Tuning an antibody Fv against an archaeal STAS domain protein

The site on this archaeal STAS domain protein posed a mixed chemical problem. Its mostly helical surface put leucine, valine and isoleucine beside serines and charged side chains, so a binder had to cover greasy patches without stranding polar groups away from water. All structures and binding effects here were inferred by computation, not observed in experiments.

Target: MEIREKAIGDVYIVSIEGRMDTANSKDVESRLDQVIEDKREKMLIDLAGVDYISSVGLRVLLASLKRHRERRGKMALISLQPFVQDVFRITGLEKIFPIYSSEAEAMACFKPNDAENCSNP

Starting Fv: VH: EVQLVESGGGLVQPGGSLKLSCAASGFDFYFTLVNWVRQAPGKGLEWVARIQNKEFSGDTYYADSVKDRFTISRDDSKNTAYLQMNNLKTEDTAVYYCARPPVEGYLAFDYWGQGTLVTVSS VL: QTVVTQEPSLTVSPGGTVTLTCGSSTGAVEEWRSVNWVQQKPGQAPRGLIGSSSNRVSGTPARFSGSLLGGKAALTLSGVQPEDEAEYYCLLLSLSRNVFGGGTKLTVL

A model of the two together, with the target as the first chain:
Amino acid sequence: MEIREKAIGDVYIVSIEGRMDTANSKDVESRLDQVIEDKREKMLIDLAGVDYISSVGLRVLLASLKRHRERRGKMALISLQPFVQDVFRITGLEKIFPIYSSEAEAMACFKPNDAENCSNP
Amino acid sequence: EVQLVESGGGLVQPGGSLKLSCAASGFDFYFTLVNWVRQAPGKGLEWVARIQNKEFSGDTYYADSVKDRFTISRDDSKNTAYLQMNNLKTEDTAVYYCARPPVEGYLAFDYWGQGTLVTVSS
Amino acid sequence: QTVVTQEPSLTVSPGGTVTLTCGSSTGAVEEWRSVNWVQQKPGQAPRGLIGSSSNRVSGTPARFSGSLLGGKAALTLSGVQPEDEAEYYCLLLSLSRNVFGGGTKLTVL
């Protein structure tokens, strides 16, 4: 499993490649915790490379979302693969997470003047 | 080892009430979606109800046949789900199973309890 | 009201191949969020075989294969064994409800 990070303006993007199983999700948690400790207010988690997620992986994403919201920050997910999308749909997590099909779509929703026009299920 | 143990079944008259329990062990109950499924004697499986875990929504869903009569609930501190059944009818006679679709198992209903028999008869 | 339709019964010889199908009255099966296959042997509790249309549960023999074909779900058994004699249910999942098919009784002669 690989984790890559980049910044585009004031938006921090964390890209994950591989399976978010029980063992690997701890590494993701540590990286997301560091982003929060670095006080990044806007974060995207790119799941294009993730073909499997465990309940521990879901817990890490949900904890990160809650921590960002407590700091009045924004967090969204992008590019869910089919199985991961099925999980979010069945569990109802689509109603909790902002989810976009692409980085470009998500970036449009993080602009202050355009945030109110975003499609958010 | 994963275990689901149903209890609370028995004989009840039409119009009566029963509360079923599903005690879980061997897995993280907190993040589990819990389902009740029933099987009338000699018949197929019928989904009854589902409760989401609280982190995801806590929402409850019901089959049309039991809506407004049955209530599913959970107590995460006891690793237990419940099915409160009110205004029971003879067609509610069935073995009641609890089951879960774990994310790790690709949302399959991998483990089922042994079931508890509910008989609704005069 | 969604009805999920399966063949009521099928017969196959040991070592043969059989395909069970599962259709939804309200559209293509692909429109559901997940498809399960469940096995029940006489006098036993049900057992999950396949989740998310094609993923075998741990312990499901490799001779069981799940797929989506022409708007229906399919369970294919290749090299059928006598112990595969059972009732097979498909289950269509969504956020708001789950619906079982009527079941297929598989006889192995």
């Amino acid at each position: 499993m690989e984790i890559r990070e980049k910044a585009i303006g004031d938006v921090y993007i964390v890209s994950i490649e591989g399976r978010m199983d029980t063992a690997n999700s701890k590494d993701v948690e540590s990286r997301l915790d560091q982003v929060i400790e670095d006080k990044r207010e806007k974060m995207l988690i790119d799941l294009a490379g993730v073909d499997y997620i465990s309940s521990v992986g879901l817990r890490v994403l949900l904890a990160s979302l809650k921590r960002h919201r407590e700091r009045r920050g924004k967090m969204a997910l992008i590019s869910l693969q089919p199985f991961v999308q099925d999980v979010f749909r069945i569990t109802g997590l689509e109603k909790i997470f902002p989810i976009y099909s692409s980085e470009a779509e998500a970036m449009a929703c993080f602009k202050p003047n355009d945030a109110e026009n975003c499609s958010n299920p | 080892e994963v275990q689901l143990v149903e209890s609370g079944g028995g004989l009840v008259q039409p119009g009566g009430s029963l509360k079923l329990s599903c005690a879980a062990s061997g897995f993280d109950f907190y993040f589990t979606l819990v389902n009740w499924v029933r099987q009338a004697p000699g018949k197929g499986l019928e989904w009854v109800a589902r409760i989401q875990n609280k982190e995801f929504s806590g929402d409850t869903y019901y089959a049309d046949s039991v809506k407004d009569r049955f209530t599913i609930s959970r107590d995460d501190s006891k690793n237990t789900a419940y099915l409160q059944m009110n205004n029971l009818k003879t067609e509610d006679t069935a073995v009641y199973y609890c089951a879960r679709p774990p994310v790790e198992g690709y949302l399959a209903f991998d483990y089922w309890g042994q079931g508890t028999l509910v008989t609704v008869s005069s | 009201q969604t009805v999920v339709t399966q063949e009521p019964s099928l017969t196959v010889s040991p070592g043969g191949t059989v395909t069970l199908t599962c259709g939804s009255s309200t559209g293509a099966v692909e429109e559901w969020r997940s498809v399960n296959w469940v096995q029940q042997k006489p006098g036993q509790a049900p057992r999950g075989l396949i989740g998310s249309s094609s993923n075998r549960v741990s312990g499901t023999p490799a001779r069981f294969s799940g797929s989506l074909l022409g708007g229906k779900a399919a369970l294919t058994l290749s090299g059928v064994q006598p112990e595969d004699e059972a009732e097979y249910y498909c289950l269509l999942l969504s956020l708001s409800r789950n619906v079982f098919g009527g079941g297929t009784k598989l006889t192995v002669l």

Numbering runs sequentially along each chain and follows no antibody scheme. Binder residues are marked heavy or light, and unmarked ones belong to the target. Each round began from the best design so far, the template.

1. Heavy F31D + light W32G. Heavy F31 lay against S55 and R59, while light W32 had no steady contact. For this variant, we'd expect binding on par with the template's, and it was not kept. Heavy D31 still touched S55 and formed a salt bridge with R59, but light G32 only grazed D86 and R89, and light R33 lost its contacts with R89, I90 and E94. A gain on one chain may have cancelled a loss on the other.

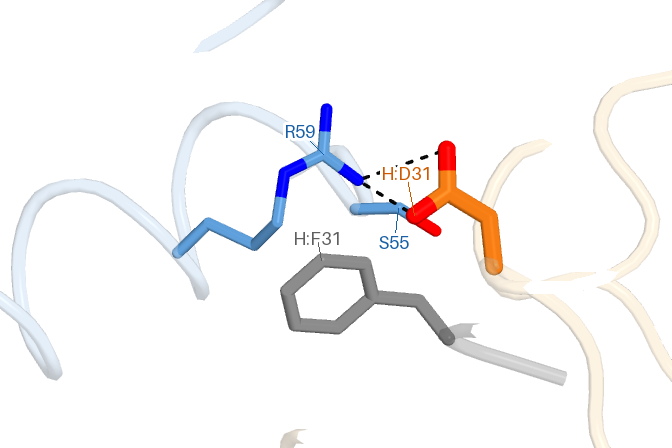
Heavy F31D beside S55 and R59, with the old side chain gray, the new one orange and target residues blue. The close-ups each come from a single predicted structure, whose polar contacts are dashed; some don't hold up in repeat predictions, and the text doesn't count them.

2. Heavy S57T + heavy F109M. Neither original residue, in CDR-H2 and CDR-H3 respectively, touched the target consistently. The change seemed to hurt predicted binding badly and was dropped. No reliable bound structure emerged, so contacts could not explain it. An aromatic at the base of CDR-H3 often supports the loop and the pairing of the chains, which made lost internal packing one possibility.

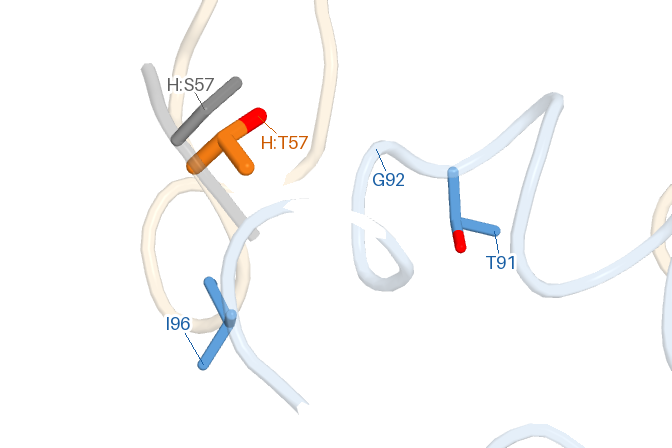
Heavy S57T with T91, G92 and I96.

3. Light S53T. This CDR-L2 serine had no lasting contact with the target. The predicted verdict was an equivalent binder, so the template stood. The threonine made no steady contact either, which probably explained the indifference, although a salt bridge appeared elsewhere between heavy D59 and K95.

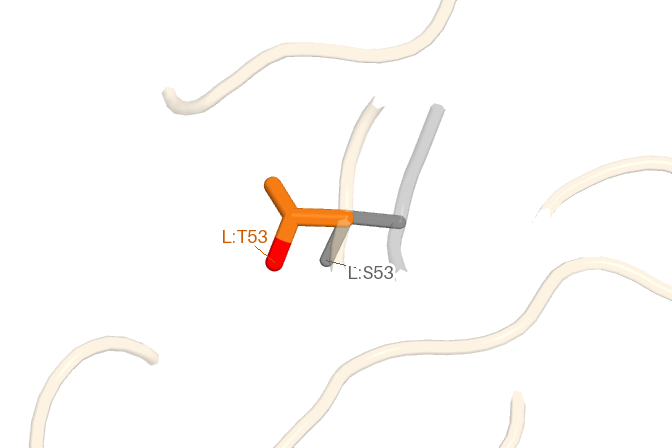
Light S53T, with no target residue near enough to draw.

4. Heavy L107F + light R33Q. Heavy L107 rested on D86, V87 and I90. Light R33 touched I90 and the like-charged R89 and paired with E94. Relative to the template, these mutations greatly weakened the modelled association and were discarded. Heavy F107 retained V87 and I90, light Q33 merely brushed D86 and R89, and heavy V103 came off S54 and V87. The bulkier ring may have displaced CDR-H3, but losing the arginine's contacts could have mattered as much.

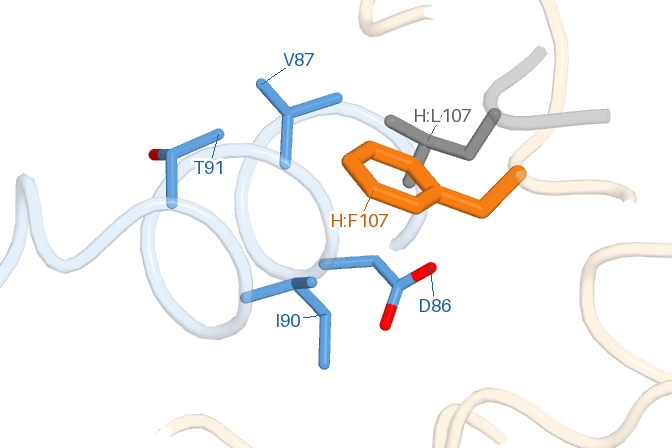
Heavy L107F with D86, V87, I90 and T91.

5. Heavy Y30S + heavy S57T. Neither old side chain had a regular partner on the target. Here we'd expect stronger binding than the template's, and both mutations were carried forward. Heavy S30 made no steady contact, but heavy T57 settled against G92. Heavy F56 also reached L62 and heavy D59 paired with K95, while light R33 lost E94. Threonine's extra methyl plausibly suited the exposed backbone at a glycine, though neither mutation was tested alone. The result also cast suspicion on heavy F109M in round 2.

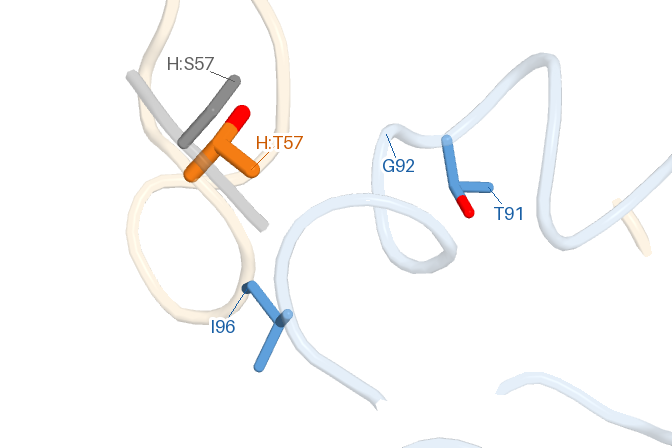
Heavy S57T shown with T91, G92 and I96.

6. Heavy Y106F + light E31D. Heavy Y106 nestled against Y52 and F83, and light E31 only skimmed R89. The pair appeared to do serious harm to predicted binding and was rejected. Heavy F106 now lay on T91, while light D31 bridged to R89 but sat near the like-charged D86. Heavy V103 lost S54 and V87, and heavy E104 lost its backbone hydrogen bond to Y52. Two conservative mutations had apparently shifted the binding pose, and either could have been responsible.

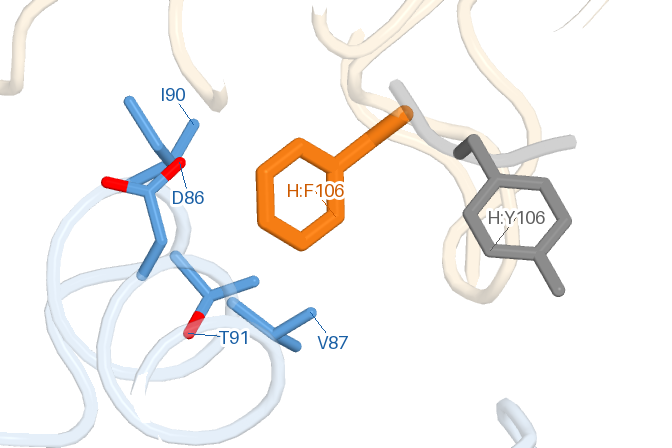
Heavy Y106F with D86, V87, I90 and T91, the old binder laid onto the new pose.

7. Heavy F56R. The phenylalanine covered L58, L62, T91 and L93. The computed verdict was a severely impaired binder, and the template stayed. The variant could not be placed on the target with confidence. Most likely, this leucine-rich patch offered nothing to repay the cost of burying a charge.

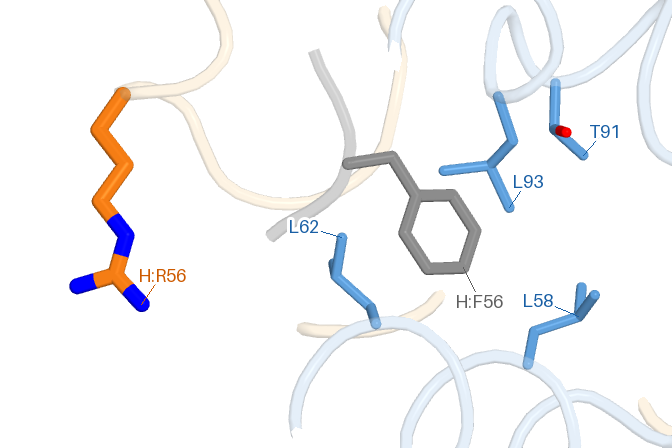
Heavy F56R with L58, L62, T91 and L93, the variant laid onto the earlier design's pose.

8. Heavy Y106Q. This replaced the tyrosine lying against Y52 and F83. The mutation sharply weakened the predicted association and was not retained. The glutamine found no stable partner, heavy V103 left S54 and V87, and heavy E104 lost its hydrogen bond to the S55 backbone. I inferred that the tyrosine's fit against two aromatics helped hold the rest of CDR-H3 in place.

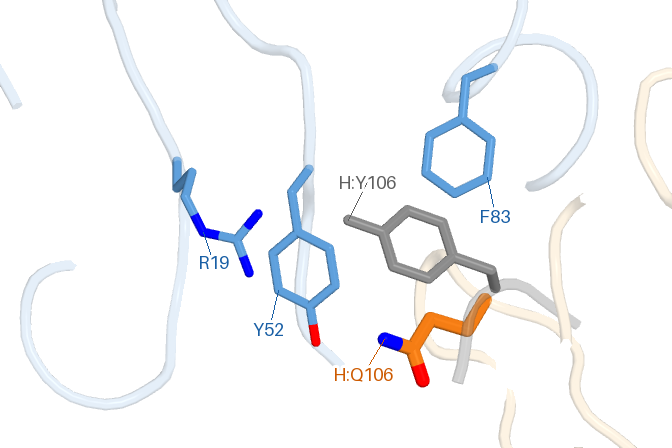
Heavy Y106Q with R19, Y52 and F83.

9. Heavy F31D, this time alone. The ring still leaned on S55 and R59. We'd expect this variant to bind more tightly, and it became the template. The aspartate preserved the S55 contact and made a salt bridge with R59, although heavy L107 lost a contact with F83. A carboxylate probably complemented that arginine better than a ring did. Light W32G may therefore have masked a benefit in round 1, though the template had also changed since then.

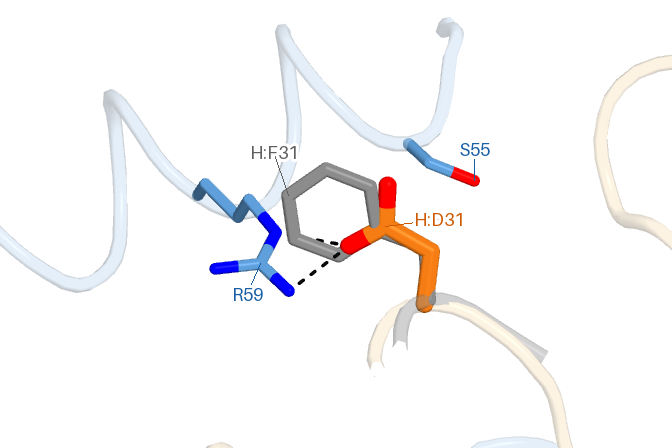
Heavy F31D next to S55 and R59.

10. Heavy E55D. The glutamate, originally paired with K66, by now formed a salt bridge with R59. Shortening it seemed to do little to predicted binding, so the glutamate stayed. Heavy D55 kept the bridge and pressed against R59, and heavy S30 gained a backbone hydrogen bond to that arginine, while heavy T57 lost touch with I96. Charge apparently mattered more than reach here.

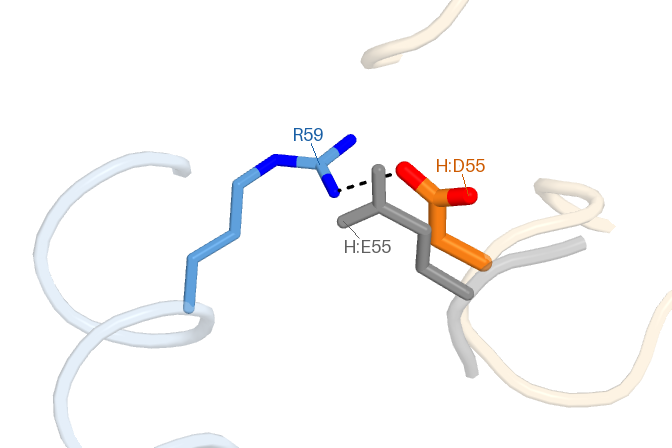
Heavy E55D beside R59.

11. Heavy D31G + heavy L107P. The aspartate touched S55 and paired with R59, and the leucine sat on V87 and I90. The prediction was a much poorer binder, and neither mutation was kept. With no trustworthy complex to inspect, the cause remained uncertain. Glycine removed a charge partner for R59, while proline could have both distorted CDR-H3 and reduced its hydrophobic contact.

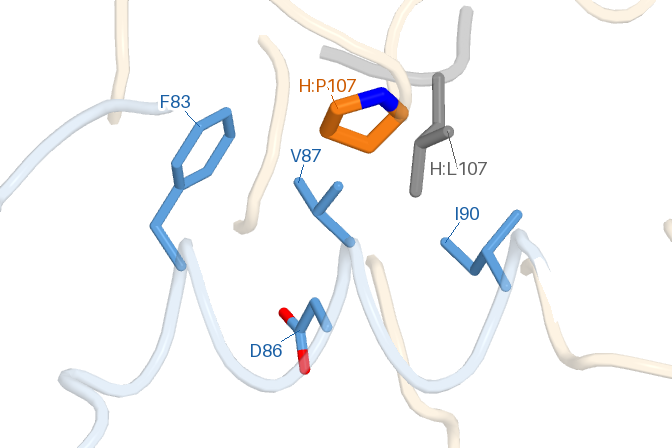
Heavy L107P with F83, D86, V87 and I90.

12. Heavy P101L. This CDR-H3 proline had no persistent target contact. The mutation left the computed association about where it was and was set aside. The leucine just grazed I90. Heavy D31 gained a hydrogen bond to S55 and heavy E55 closed in on R59, but heavy V103 traded S54, L58 and V87 for S55. The gains and losses may simply have balanced.

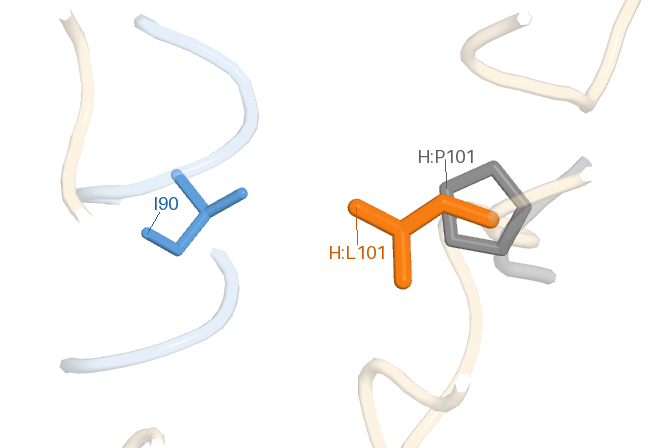
Heavy P101L near I90.

13. Heavy N53I + heavy V103I. The asparagine had no steady contact, whereas the valine touched S54, L58 and V87. For this pair we'd expect stronger binding, and it became the template. Heavy I103 held all of the valine's partners and added S55 and T91. Heavy I53 scarcely reached R59, but heavy E55 and heavy F56 now lay against that arginine, and heavy S30 made a backbone hydrogen bond to it. The extra carbon at heavy 103 probably filled spare room, although a resettled CDR-H2 could also have contributed.

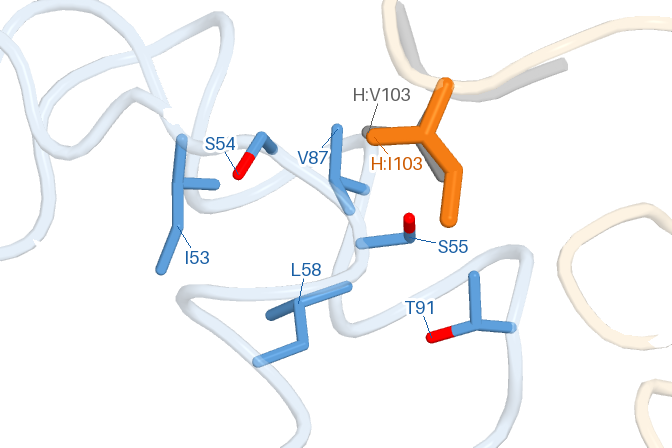
Heavy V103I among I53, S54, S55, L58, V87 and T91.

14. Heavy F56L. The ring now spanned L58, R59, L62, T91 and L93. The change seemed to hurt modelled binding, so the phenylalanine remained. Leucine reached only T91 and L93, and heavy I103 lost L58. The penalty was milder than arginine's in round 7, suggesting that leucine had suitable chemistry but too little surface to cover the patch.

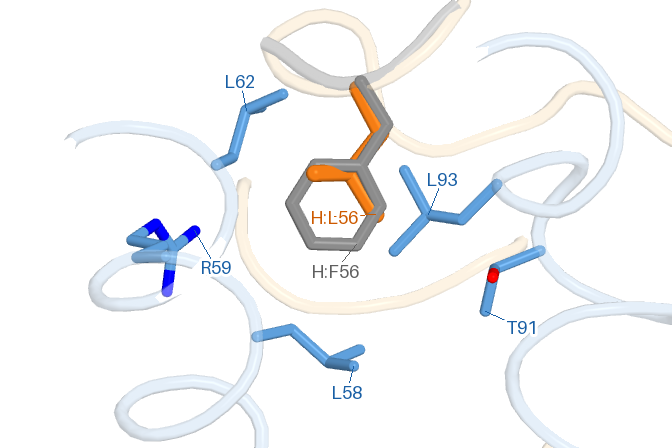
Heavy F56L with L58, R59, L62, T91 and L93.

The best design came from round 13 and was predicted to bind far better than the starting Fv. It carried heavy Y30S+F31D+N53I+S57T+V103I, with the light chain unchanged.

Final Fv: VH: EVQLVESGGGLVQPGGSLKLSCAASGFDFSDTLVNWVRQAPGKGLEWVARIQIKEFTGDTYYADSVKDRFTISRDDSKNTAYLQMNNLKTEDTAVYYCARPPIEGYLAFDYWGQGTLVTVSS VL: QTVVTQEPSLTVSPGGTVTLTCGSSTGAVEEWRSVNWVQQKPGQAPRGLIGSSSNRVSGTPARFSGSLLGGKAALTLSGVQPEDEAEYYCLLLSLSRNVFGGGTKLTVL

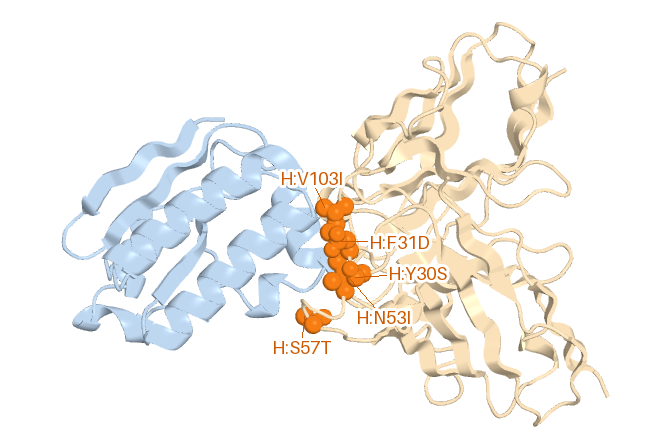
The whole final complex, with the target pale blue, the binder pale orange and side chains that differ from the start as orange spheres.

For this target, the predictions favored a closely fitted hydrophobic core. That meant phenylalanine at heavy 56 over L58, L62 and L93, and tyrosine at heavy 106 against Y52 and F83. With support only from paired mutations, they also favored isoleucine at heavy 103 against L58 and V87, leucine at heavy 107 on V87 and I90, and threonine at heavy 57 over G92.

Around that core, they favored acids facing R59, with aspartate at heavy 31 and either acid at heavy 55. The final model also had heavy Q52 hydrogen bonding to the I90 and T91 backbone, heavy E104 to Y52 and S55, and salt bridges from heavy D59 to K95 and light R33 to D86, though none of these positions was probed alone. The clearest things to avoid were a positive charge or a smaller side chain at heavy 56 and loss of the ring at heavy 106. More generally, variants that disturbed heavy 106, 107 or 109 in CDR-H3 were all predicted to bind much more weakly.